The target is a bacterial hydrogenase formation chaperone of the HypC/HybG/HupF family.

Target sequence: MCLSIPSKITKIDKENNIATVDTMGVERQASLELVDQAVEVGDYVLIHIGFAMNKINEEDALASLEVYKEIIEKMEEDERRQAILEDEACPNKA

Starting binder: HGERKEILLEVIEAFASMDPDEFIDYISRFLEELAEKGSEELLEHLIRFVRILLRNYPEYRPAMRRLRRLEARLRRKLKKASQ

This is the structural model for those sequences.
Amino acid sequence: MCLSIPSKITKIDKENNIATVDTMGVERQASLELVDQAVEVGDYVLIHIGFAMNKINEEDALASLEVYKEIIEKMEEDERRQAILEDEACPNKA
Amino acid sequence: HGERKEILLEVIEAFASMDPDEFIDYISRFLEELAEKGSEELLEHLIRFVRILLRNYPEYRPAMRRLRRLEARLRRKLKKASQ
């Protein structure tokens, strides 16, 4: 599985080789064990199942997160339309 | 109500855990719909998104071919939008 979400490093614990990352306002921890690149606080990394994988530049990270937001907003919109259509189909079943 | 950011993150992590071919098939319709509506800024974001996926996928998967075709379409559409 190679699919990863961009996250911003907010803290690094070098003794334990663990980063704290922020993904869309939610903090998570990720192991730096698999990262061969130097990372710093403020860097963006791709997270895969609790592991930081690759560093990516900020512009690419922000663009990718915006696309994820757009996809999810469309999913939520579709779910609301489905709920409305089901309600209209059976508005007052007694 | 509820926390939209927490729900958003949970959905994105579920996507990241999917089989890559299944994920690409699932999101492609959304990407195509976004491309149809696309401002220049959105089209640029879509191209960057696709390139990140291409970089992180195994080279010989069928999903890579679909992503390359999508990137080409997005670049043509961006060129038209910029005139």
């Amino acid at each position: 599985m190679c699919l990863s979400i961009p996250s911003k490093i907010t803290k690094i614990d070098k003794e334990n080789n663990i980063a704290t990352v922020d993904t869309m306002g939610v903090e998570r921890q990720a192991s730096l064990e698999l990262v061969d690149q130097a990372v710093e606080v403020g860097d963006y990394v791709l997270i895969h199942i609790g592991f930081a994988m690759n560093k990516i530049n900020e512009e690419d990270a922000l663009a990718s997160l915006e696309v994820y937001k757009e996809i999810i907003e469309k999913m939520e919109e579709d779910e609301r339309r489905q709920a409305i259509l089901e309600d209209e189909a059976c508005p007052n079943k007694a | 109500h509820g926390e939209r950011k927490e729900i958003l993150l949970e959905v994105i992590e579920a996507f990241a855990s999917m089989d890559p071919d299944e994920f690409i098939d699932y999101i492609s319709r959304f990407l195509e719909e976004l491309a149809e509506k696309g401002s220049e800024e959105l089209l640029e974001h879509l191209i960057r998104f696709v390139r990140i996926l291409l970089r992180n996928y195994p080279e010989y998967r069928p999903a890579m071919r679909r992503l390359r075709r999508l990137e080409a379409r997005l670049r043509r559409k961006l060129k038209k939008a910029s005139q």

All structures and outcomes here come from computational prediction, not from experiment.

## Variant 1

The starting binder, the first template, receives Ile12Met, Leu34Phe, Lys37Arg and Ile52Lys. Ile12 rests on target Ile5 and Met24, Leu34 on target Glu70 and Ile52 on target Asp60; Lys37 has no lasting partner. The variant is predicted to bind far worse than the template, which stays in place until something beats it. No reliable complex emerges, perhaps because three branched side chains at the interface change shape together.

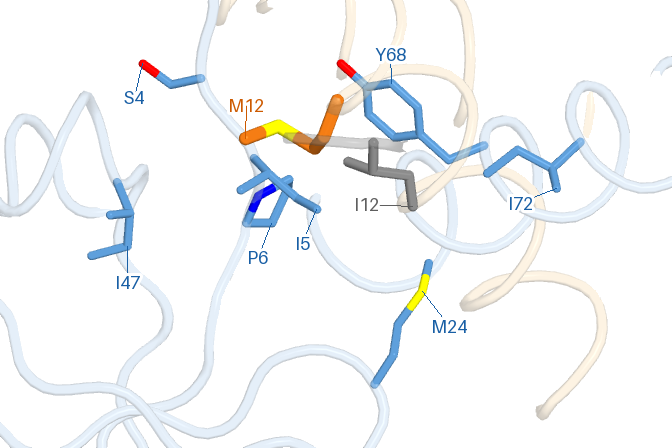
Ile12Met on the template's pose near target Ile5, Met24 and Tyr68, with the old side chain gray, the new orange and the target blue. Throughout, dashed lines are the polar contacts of just the one model drawn; the text counts only contacts that most of the models share.

## Variant 2

Leu9Phe, Phe15Tyr, Phe30Trp and Leu31Val alter residues that touch, respectively, target Val26 and Arg28; Tyr68 and Met75; Ile71, Lys74 and Met75; and Ile71. They make for an essentially unchanged binder in the prediction. The pose shifts: Phe9 moves to target Ile5 and Thr23, Trp30 keeps its position's partners, and Tyr15 and Val31 disengage. Gains and losses probably cancel.

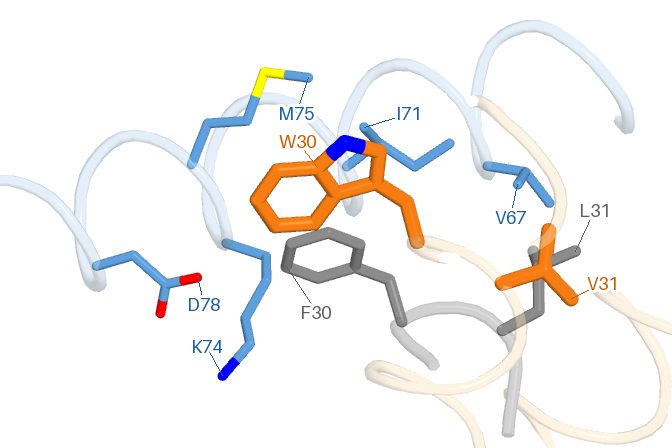
Phe30Trp and Leu31Val beside target Ile71, Lys74 and Met75.

## Variant 3

The substitutions are Ala16Met, Phe23Ile, His45Asn and Phe49Leu. Ala16 grazes target Leu3 and Phe23 packs against it; His45 meets target Ala63 and Glu66, and Phe49 covers target Ser64, Val67 and Tyr68. The set is a heavy loser for predicted binding. Its placement is uncertain, and removing three rings at once may cost too much packing.

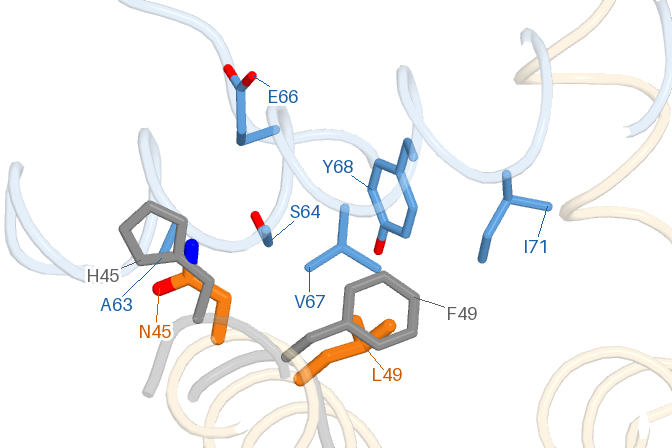
Phe49Leu and His45Asn near target Ala63, Val67 and Tyr68.

## Variant 4

Leu9Ser, Glu13Leu and Leu31Tyr accompany Phe49Leu. Leu9 lies on target Val26 and Arg28, Glu13 brushes that arginine, and Leu31 and Phe49 contact the target helix at Ile71 and around Val67. On this prediction, binding becomes much weaker. No dependable pose results; serine may be too small and polar to cover the target's valine.

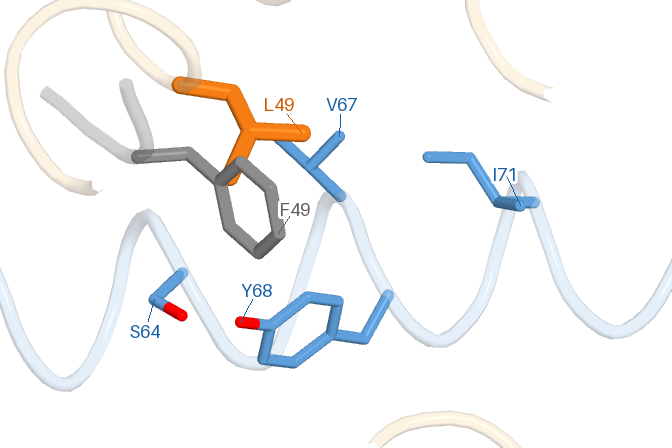
Phe49Leu facing target Ser64, Val67 and Tyr68.

## Variant 5

This variant combines Leu8Val, Phe15Leu, Tyr26Asn and Phe49Asp. Leu8 touches target Met24 and Ile72, Phe15 and Tyr26 share target Met75, and Phe49 covers target Val67 and Tyr68. Modelled binding falls steeply, without a convincing complex. All four side chains shrink, and pressing aspartate against a nonpolar patch is probably costly.

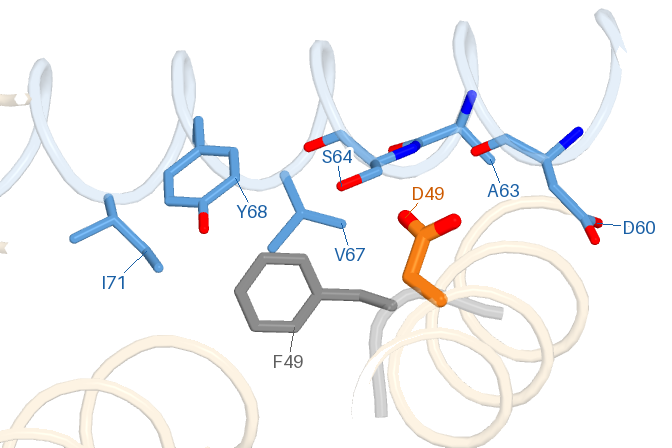
Phe49Asp on the template's pose, near target Val67 and Tyr68.

## Variant 6

Here the substitutions are Ile12Tyr, Leu46Trp, Arg48Tyr and Leu53Ile. Ile12 sits on target Ile5 and Met24, Leu46 on target Val67, and Leu53 skims target Leu3. Arg48 forms salt bridges with target Glu59 and Asp60. Predicted binding is judged far worse, and docking is unresolved. Bulky rings may crowd the interface, while tyrosine cannot replace arginine's charge.

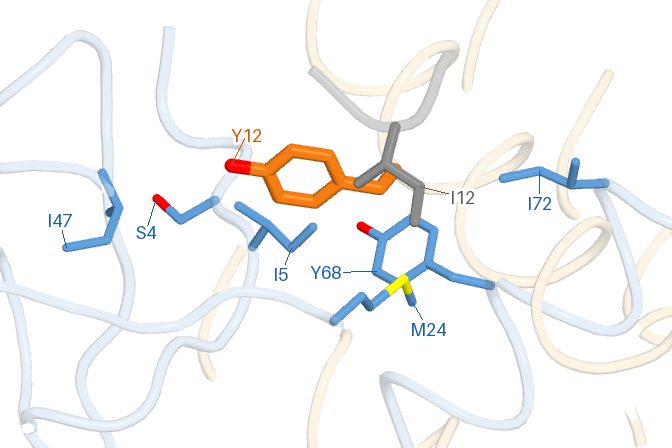
Ile12Tyr on the template's pose, among target Ile5, Met24 and Ile72.

## Variant 7

Phe15Met changes a contact with target Tyr68 and Met75. His45Phe, Leu46Val and Ile52Asn change the binder's third helix where it meets target Ala63, Val67 and Asp60, respectively. The variant is expected to underperform the template badly. It finds no trustworthy pose, possibly because valine and asparagine supply less nonpolar surface.

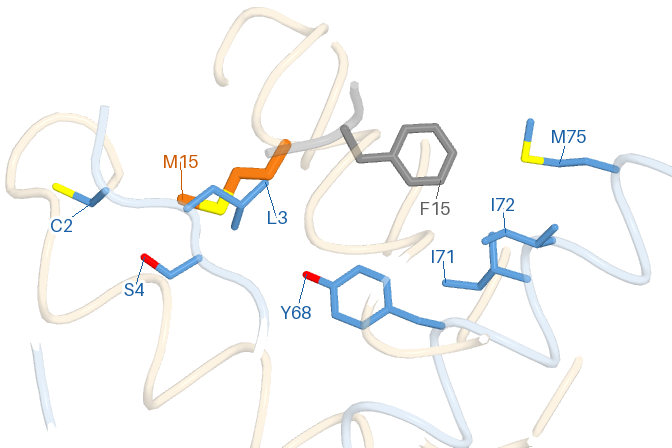
Phe15Met on the template's pose, near target Tyr68 and Met75.

## Variant 8

Lys5Ile, Leu8Phe and Ala16Leu come with Arg48Gly. Lys5 grazes target Gly25 and Val26, Leu8 touches target Met24 and Ile72, Ala16 skims target Leu3, and Arg48 pairs with target Glu59 and Asp60. The result is a worse binder in the model. Ile5 reaches target Met24, Phe8 adds target Tyr68, and Leu16 meets target Leu3 and His48. Gly48 touches nothing, however, and Ile52 leaves target Asp60. The lost salt bridges plausibly outweigh the added packing.

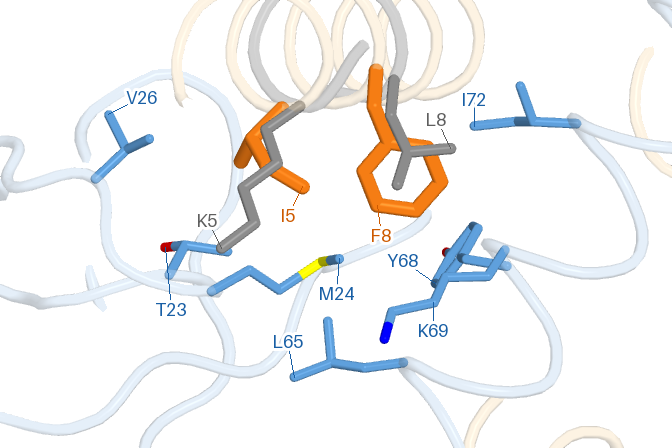
Leu8Phe and Lys5Ile near target Met24, Tyr68 and Ile72.

## Variant 9

The substitutions are Glu6Trp, Met18Tyr, His45Thr and Leu46Val. Glu6 is free of the target, Met18 brushes target Met1, His45 meets target Ala63 and Glu66, and Leu46 touches target Val67. This is a clear loser for predicted binding, by a wide margin. No reliable complex forms; threonine and valine branch close to the backbone and may weaken the binder's third helix.

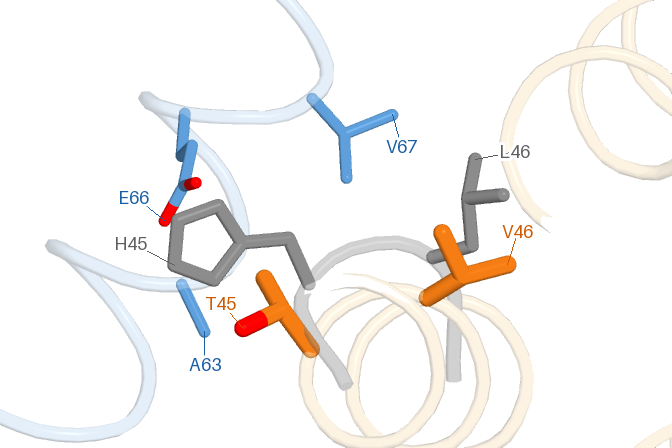
His45Thr and Leu46Val opposite target Ala63, Glu66 and Val67.

## Variant 10

Gly2Pro and Ile7Arg join Ala16Met and His45Asn. Gly2 has no partner, Ile7 and Ala16 graze target Glu76 and Leu3, and His45 rests on target Ala63 and Glu66. On this prediction binding is stronger, and the variant becomes the template. Arg7 forms salt bridges with target Glu76 and Glu79, Met16 reaches target Ile5 and Ile49, Asn45 keeps target Ala63, and Pro2 stays free. Charge pairing and added nonpolar contact may both help.

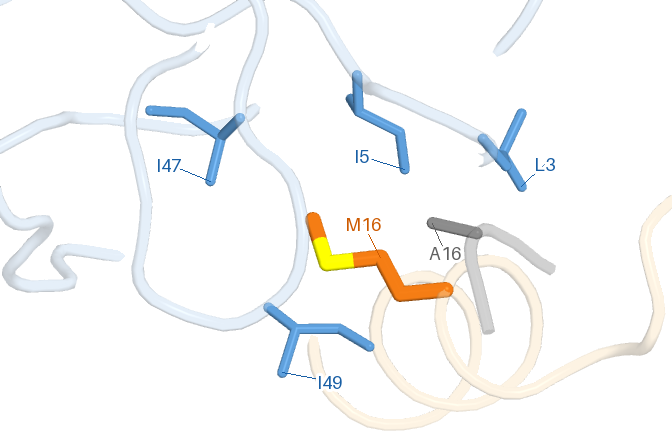
Ala16Met beside target Leu3, Ile5 and Ile49.

## Variant 11

Next come Leu42Arg, Phe49Leu, Asn56Gln and Tyr57Phe. Leu42 skims target Glu70, Phe49 covers target Ser64, Val67 and Tyr68, Asn56 touches target Met1, and Tyr57 has no stable contact. Modelled binding moves upward, and all four carry forward. Arg42 pairs with target Glu70, a likely contributor. Gln56 meets target Leu3 and Leu46, and Phe57 brushes target Met1. Leu49 keeps all three partners, so position 49 apparently needs no ring. Of the substitutions in variant 3, only Phe23Ile is absent from this template, casting suspicion on it.

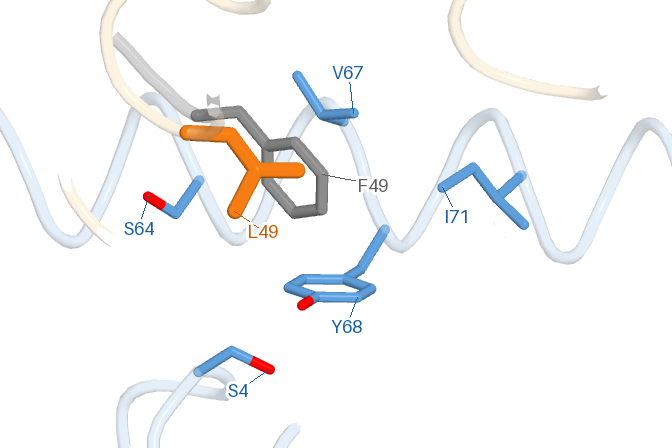
Phe49Leu against target Ser64, Val67 and Tyr68.

## Variant 12

The set is Leu8Phe, Phe15Met, Phe23Asn and Glu33Leu. Leu8 now touches target Met24 and Val26, Phe15 target Ile5, and Phe23 target Tyr68. Glu33 pairs with target Lys74 but lies near the like-charged target Asp78. Predicted binding is rated far worse, with no settled pose. Losing two aromatic contacts and a salt bridge could explain it.

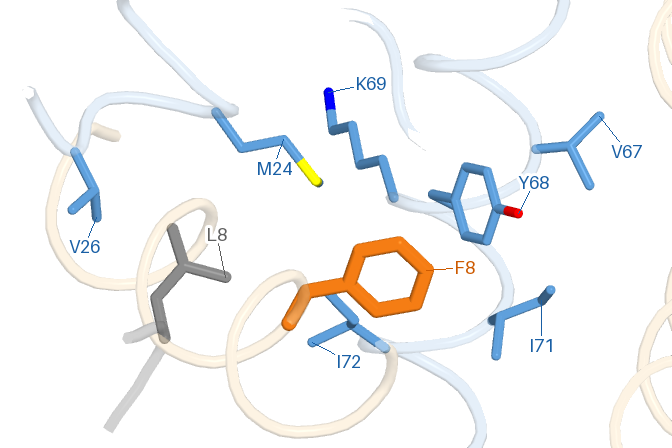
Leu8Phe on the template's pose, near target Met24, Val26 and Ile72.

## Variant 13

Arg42Glu and Arg48Asn replace the partners of target Glu70, Glu59 and Asp60. Leu49Ser and Gln56Leu alter contacts around target Val67 and Leu3. The variant is predicted to fall far short of the template and cannot be placed reliably. Glu42 would face a like charge, Asn48 cannot form salt bridges, and Ser49 probably leaves nonpolar surface uncovered.

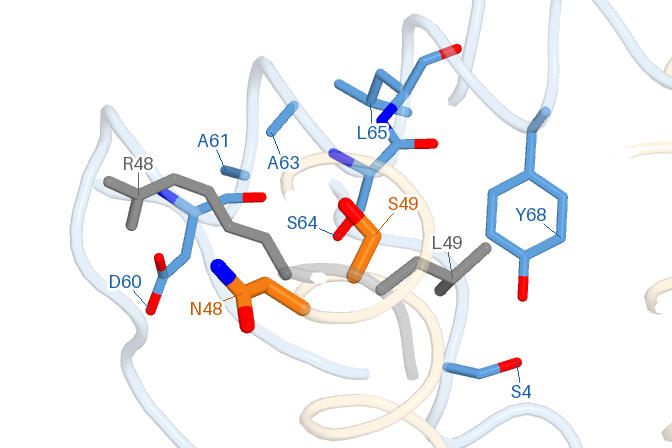
Leu49Ser and Arg48Asn on the template's pose, near target Asp60, Ser64 and Tyr68.

## Variant 14

The substitutions are Arg4Asp, Glu13Met, Phe30Trp and Leu31Glu. Arg4 pairs with target Glu76, Glu13 grazes target Arg28, Phe30 covers target Ile71, Lys74 and Met75, and Leu31 skims target Val67 and Ile71. They make for a much poorer predicted binder. The pose shifts, Trp30 trades target Met75 for Glu70, Met13 stays marginal, and Asp4 and Glu31 make no contact. The acidic target helix probably repels the new carboxylates.

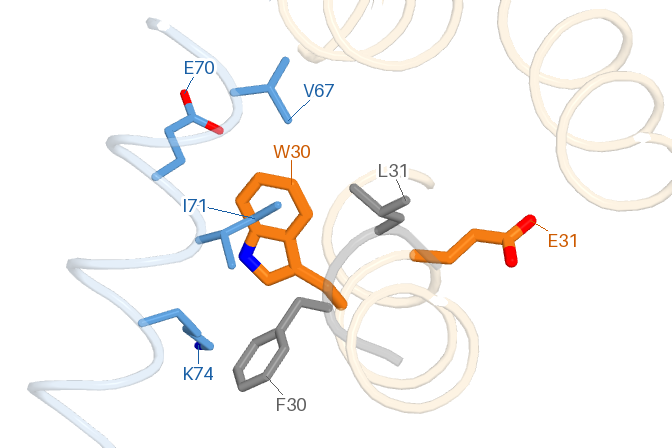
Phe30Trp and Leu31Glu near target Glu70, Ile71 and Lys74, with the old binder laid onto the new pose.

## Variant 15

Ile12Leu and Met16Ala come with Lys37Glu and Gln56Asn. Ile12 touches target Thr23, while Met16 meets target Cys2 and Arg28 and makes a backbone hydrogen bond with target Met1. Lys37 is free, and Gln56 contacts target Leu3 and Leu46. The set is neutral for predicted binding and is not kept. Leu12 nestles among target Ile5, Met24, Tyr68 and Ile72, perhaps offsetting the sparser contacts of Ala16 and Asn56. Glu37 stays free.

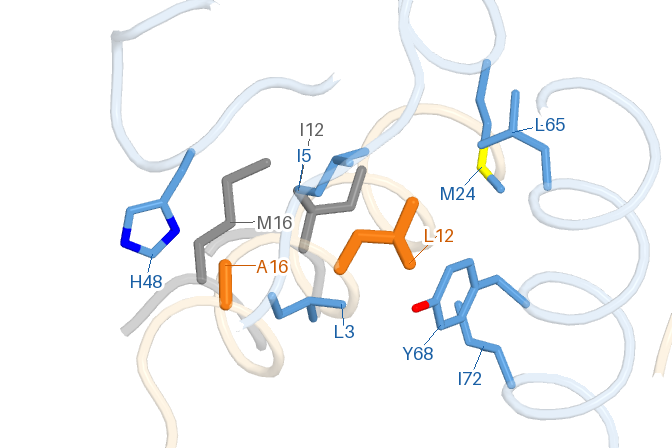
Ile12Leu and Met16Ala near target Leu3, Ile5, Met24 and Ile72.

## Variant 16

This variant carries Arg4Gly, Phe23Met, Glu33Ala and Asn45Phe. Arg4 and Glu33 pair with target Glu76 and Lys74, Phe23 rests on target Tyr68, and Asn45 on target Ala63. The prediction is for much weaker binding, with no credible pose. Two salt-bridging side chains and the ring at position 23 go together, and any could matter.

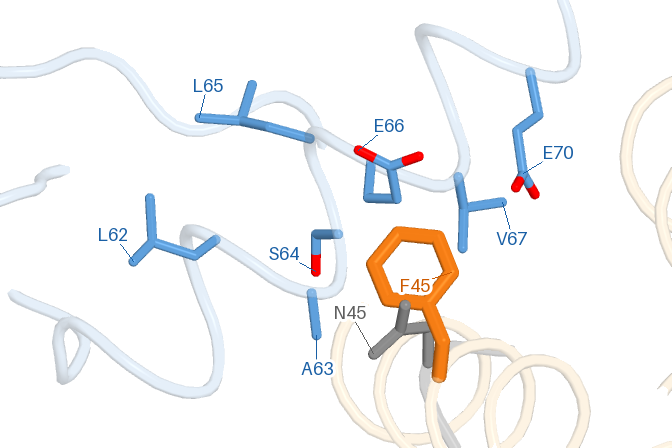
Asn45Phe on the template's pose, near target Ala63, Glu66 and Val67.

## Variant 17

The substitutions are Leu8Arg, Glu10Arg, Leu31Met and Glu41Arg. Leu8 lies on target Met24 and Val26, Leu31 brushes target Val67 and Ile71, and neither glutamate has a partner. Modelled binding rises, making this the new template. Arg8 lies along target Ile72 and pairs with target Glu76, while Ile12 picks up target Met24 and Ile72. Met31 remains peripheral. Arg10 and Arg41 make no lasting contact but may complement the target's negative charge from a distance.

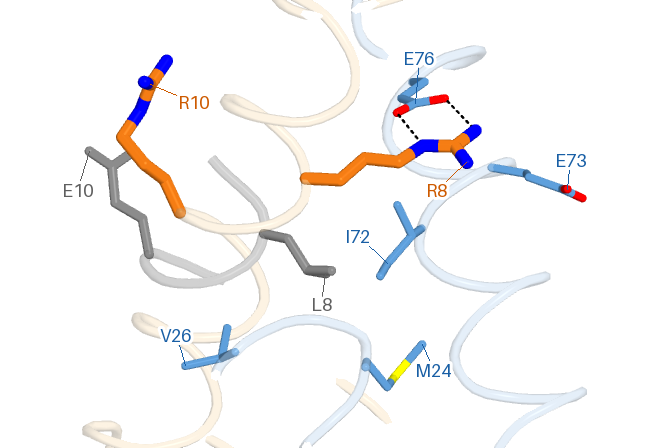
Leu8Arg and Glu10Arg near target Ile72, Glu73 and Glu76.

## Variant 18

The set is Leu9Ala, Ile12Leu, Glu13Met and Phe57Tyr. Leu9, Ile12 and Glu13 converge on target Val26, with Ile12 also on target Met24 and Ile72; Phe57 touches target Cys2. Predicted binding is judged much worse. Leu12 and Tyr57 keep their positions' partners, but Ala9 and Met13 only graze target Val26, and Met16 leaves it. Uncovering that valine is a plausible cause.

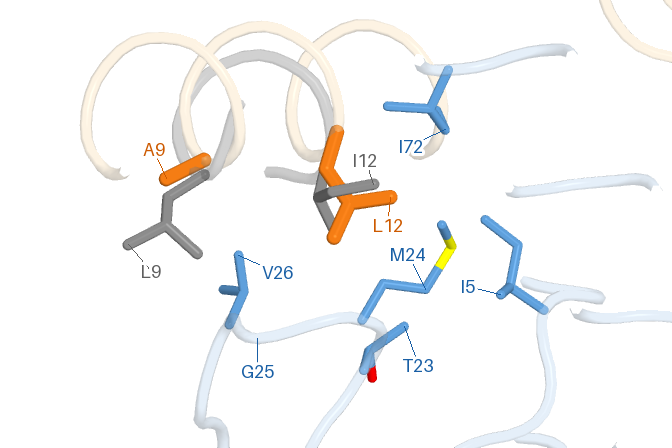
Ile12Leu and Leu9Ala near target Met24, Val26 and Ile72.

## Variant 19

Glu13Gln, Met18Leu, Ile27Val and Met31Gln are tried together. Glu13 touches target Val26, Met18 skims target Met1, Ile27 packs against target Tyr68 and Ile71, and Met31 brushes target Val67 and Ile71. The variant is expected to underperform the template by far. Gln13 and Gln31 lose contact, Val27 only grazes target Ile71, and Leu18 stays marginal. Thinner packing around target Val26 and Ile71 probably contributes.

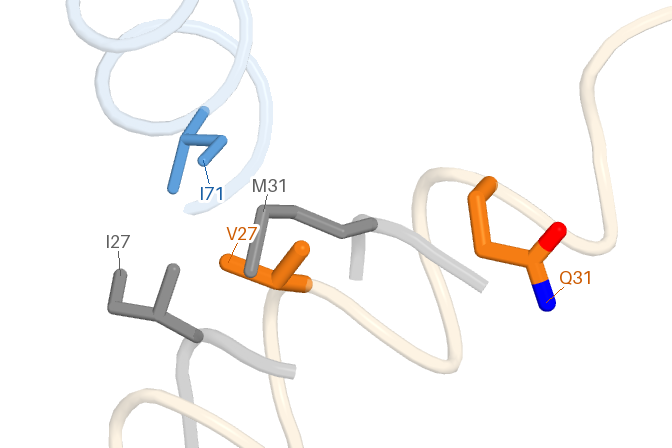
Ile27Val and Met31Gln beside target Ile71, with the old binder laid onto the new pose.

## What the predictions favor

The best design is variant 17, which includes the substitutions of variants 10 and 11. It has a confidently modelled interface and is predicted to bind far better than the start.

Final binder: HPERKERRLRVIEAFMSMDPDEFIDYISRFMEELAEKGSERRLENLIRLVRILLRQFPEYRPAMRRLRRLEARLRRKLKKASQ

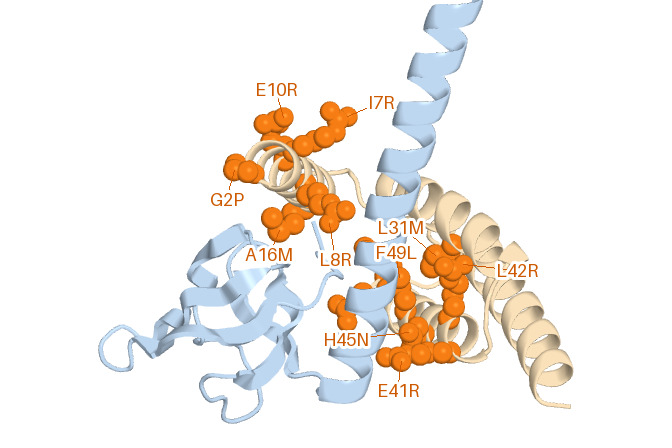
The final complex, with the target pale blue, the binder pale orange and side chains that differ from the start as orange spheres.

Because substitutions come in groups, each position's role is an inference. The predictions favor a nonpolar core. Binder Leu9, Ile12 and Met16 cover the target around Met24 and Val26. Binder Phe15, Phe23, Tyr26, Ile27, Phe30, Leu46 and Leu49 line the target helix at Val67, Tyr68, Ile71 and Met75. Leucine suffices at position 49, whereas every variant replacing Phe23 or Leu46 fares far worse.

Around that core, the predictions favor positive side chains facing the target's acids: binder Arg7 with Glu79, Arg8 with Glu76, Arg42 with Glu70, and Arg48 with Glu59 and Asp60. They disfavor removing Arg48, introducing carboxylates against the acidic helix, and putting small or polar residues at binder positions 9, 23 and 49.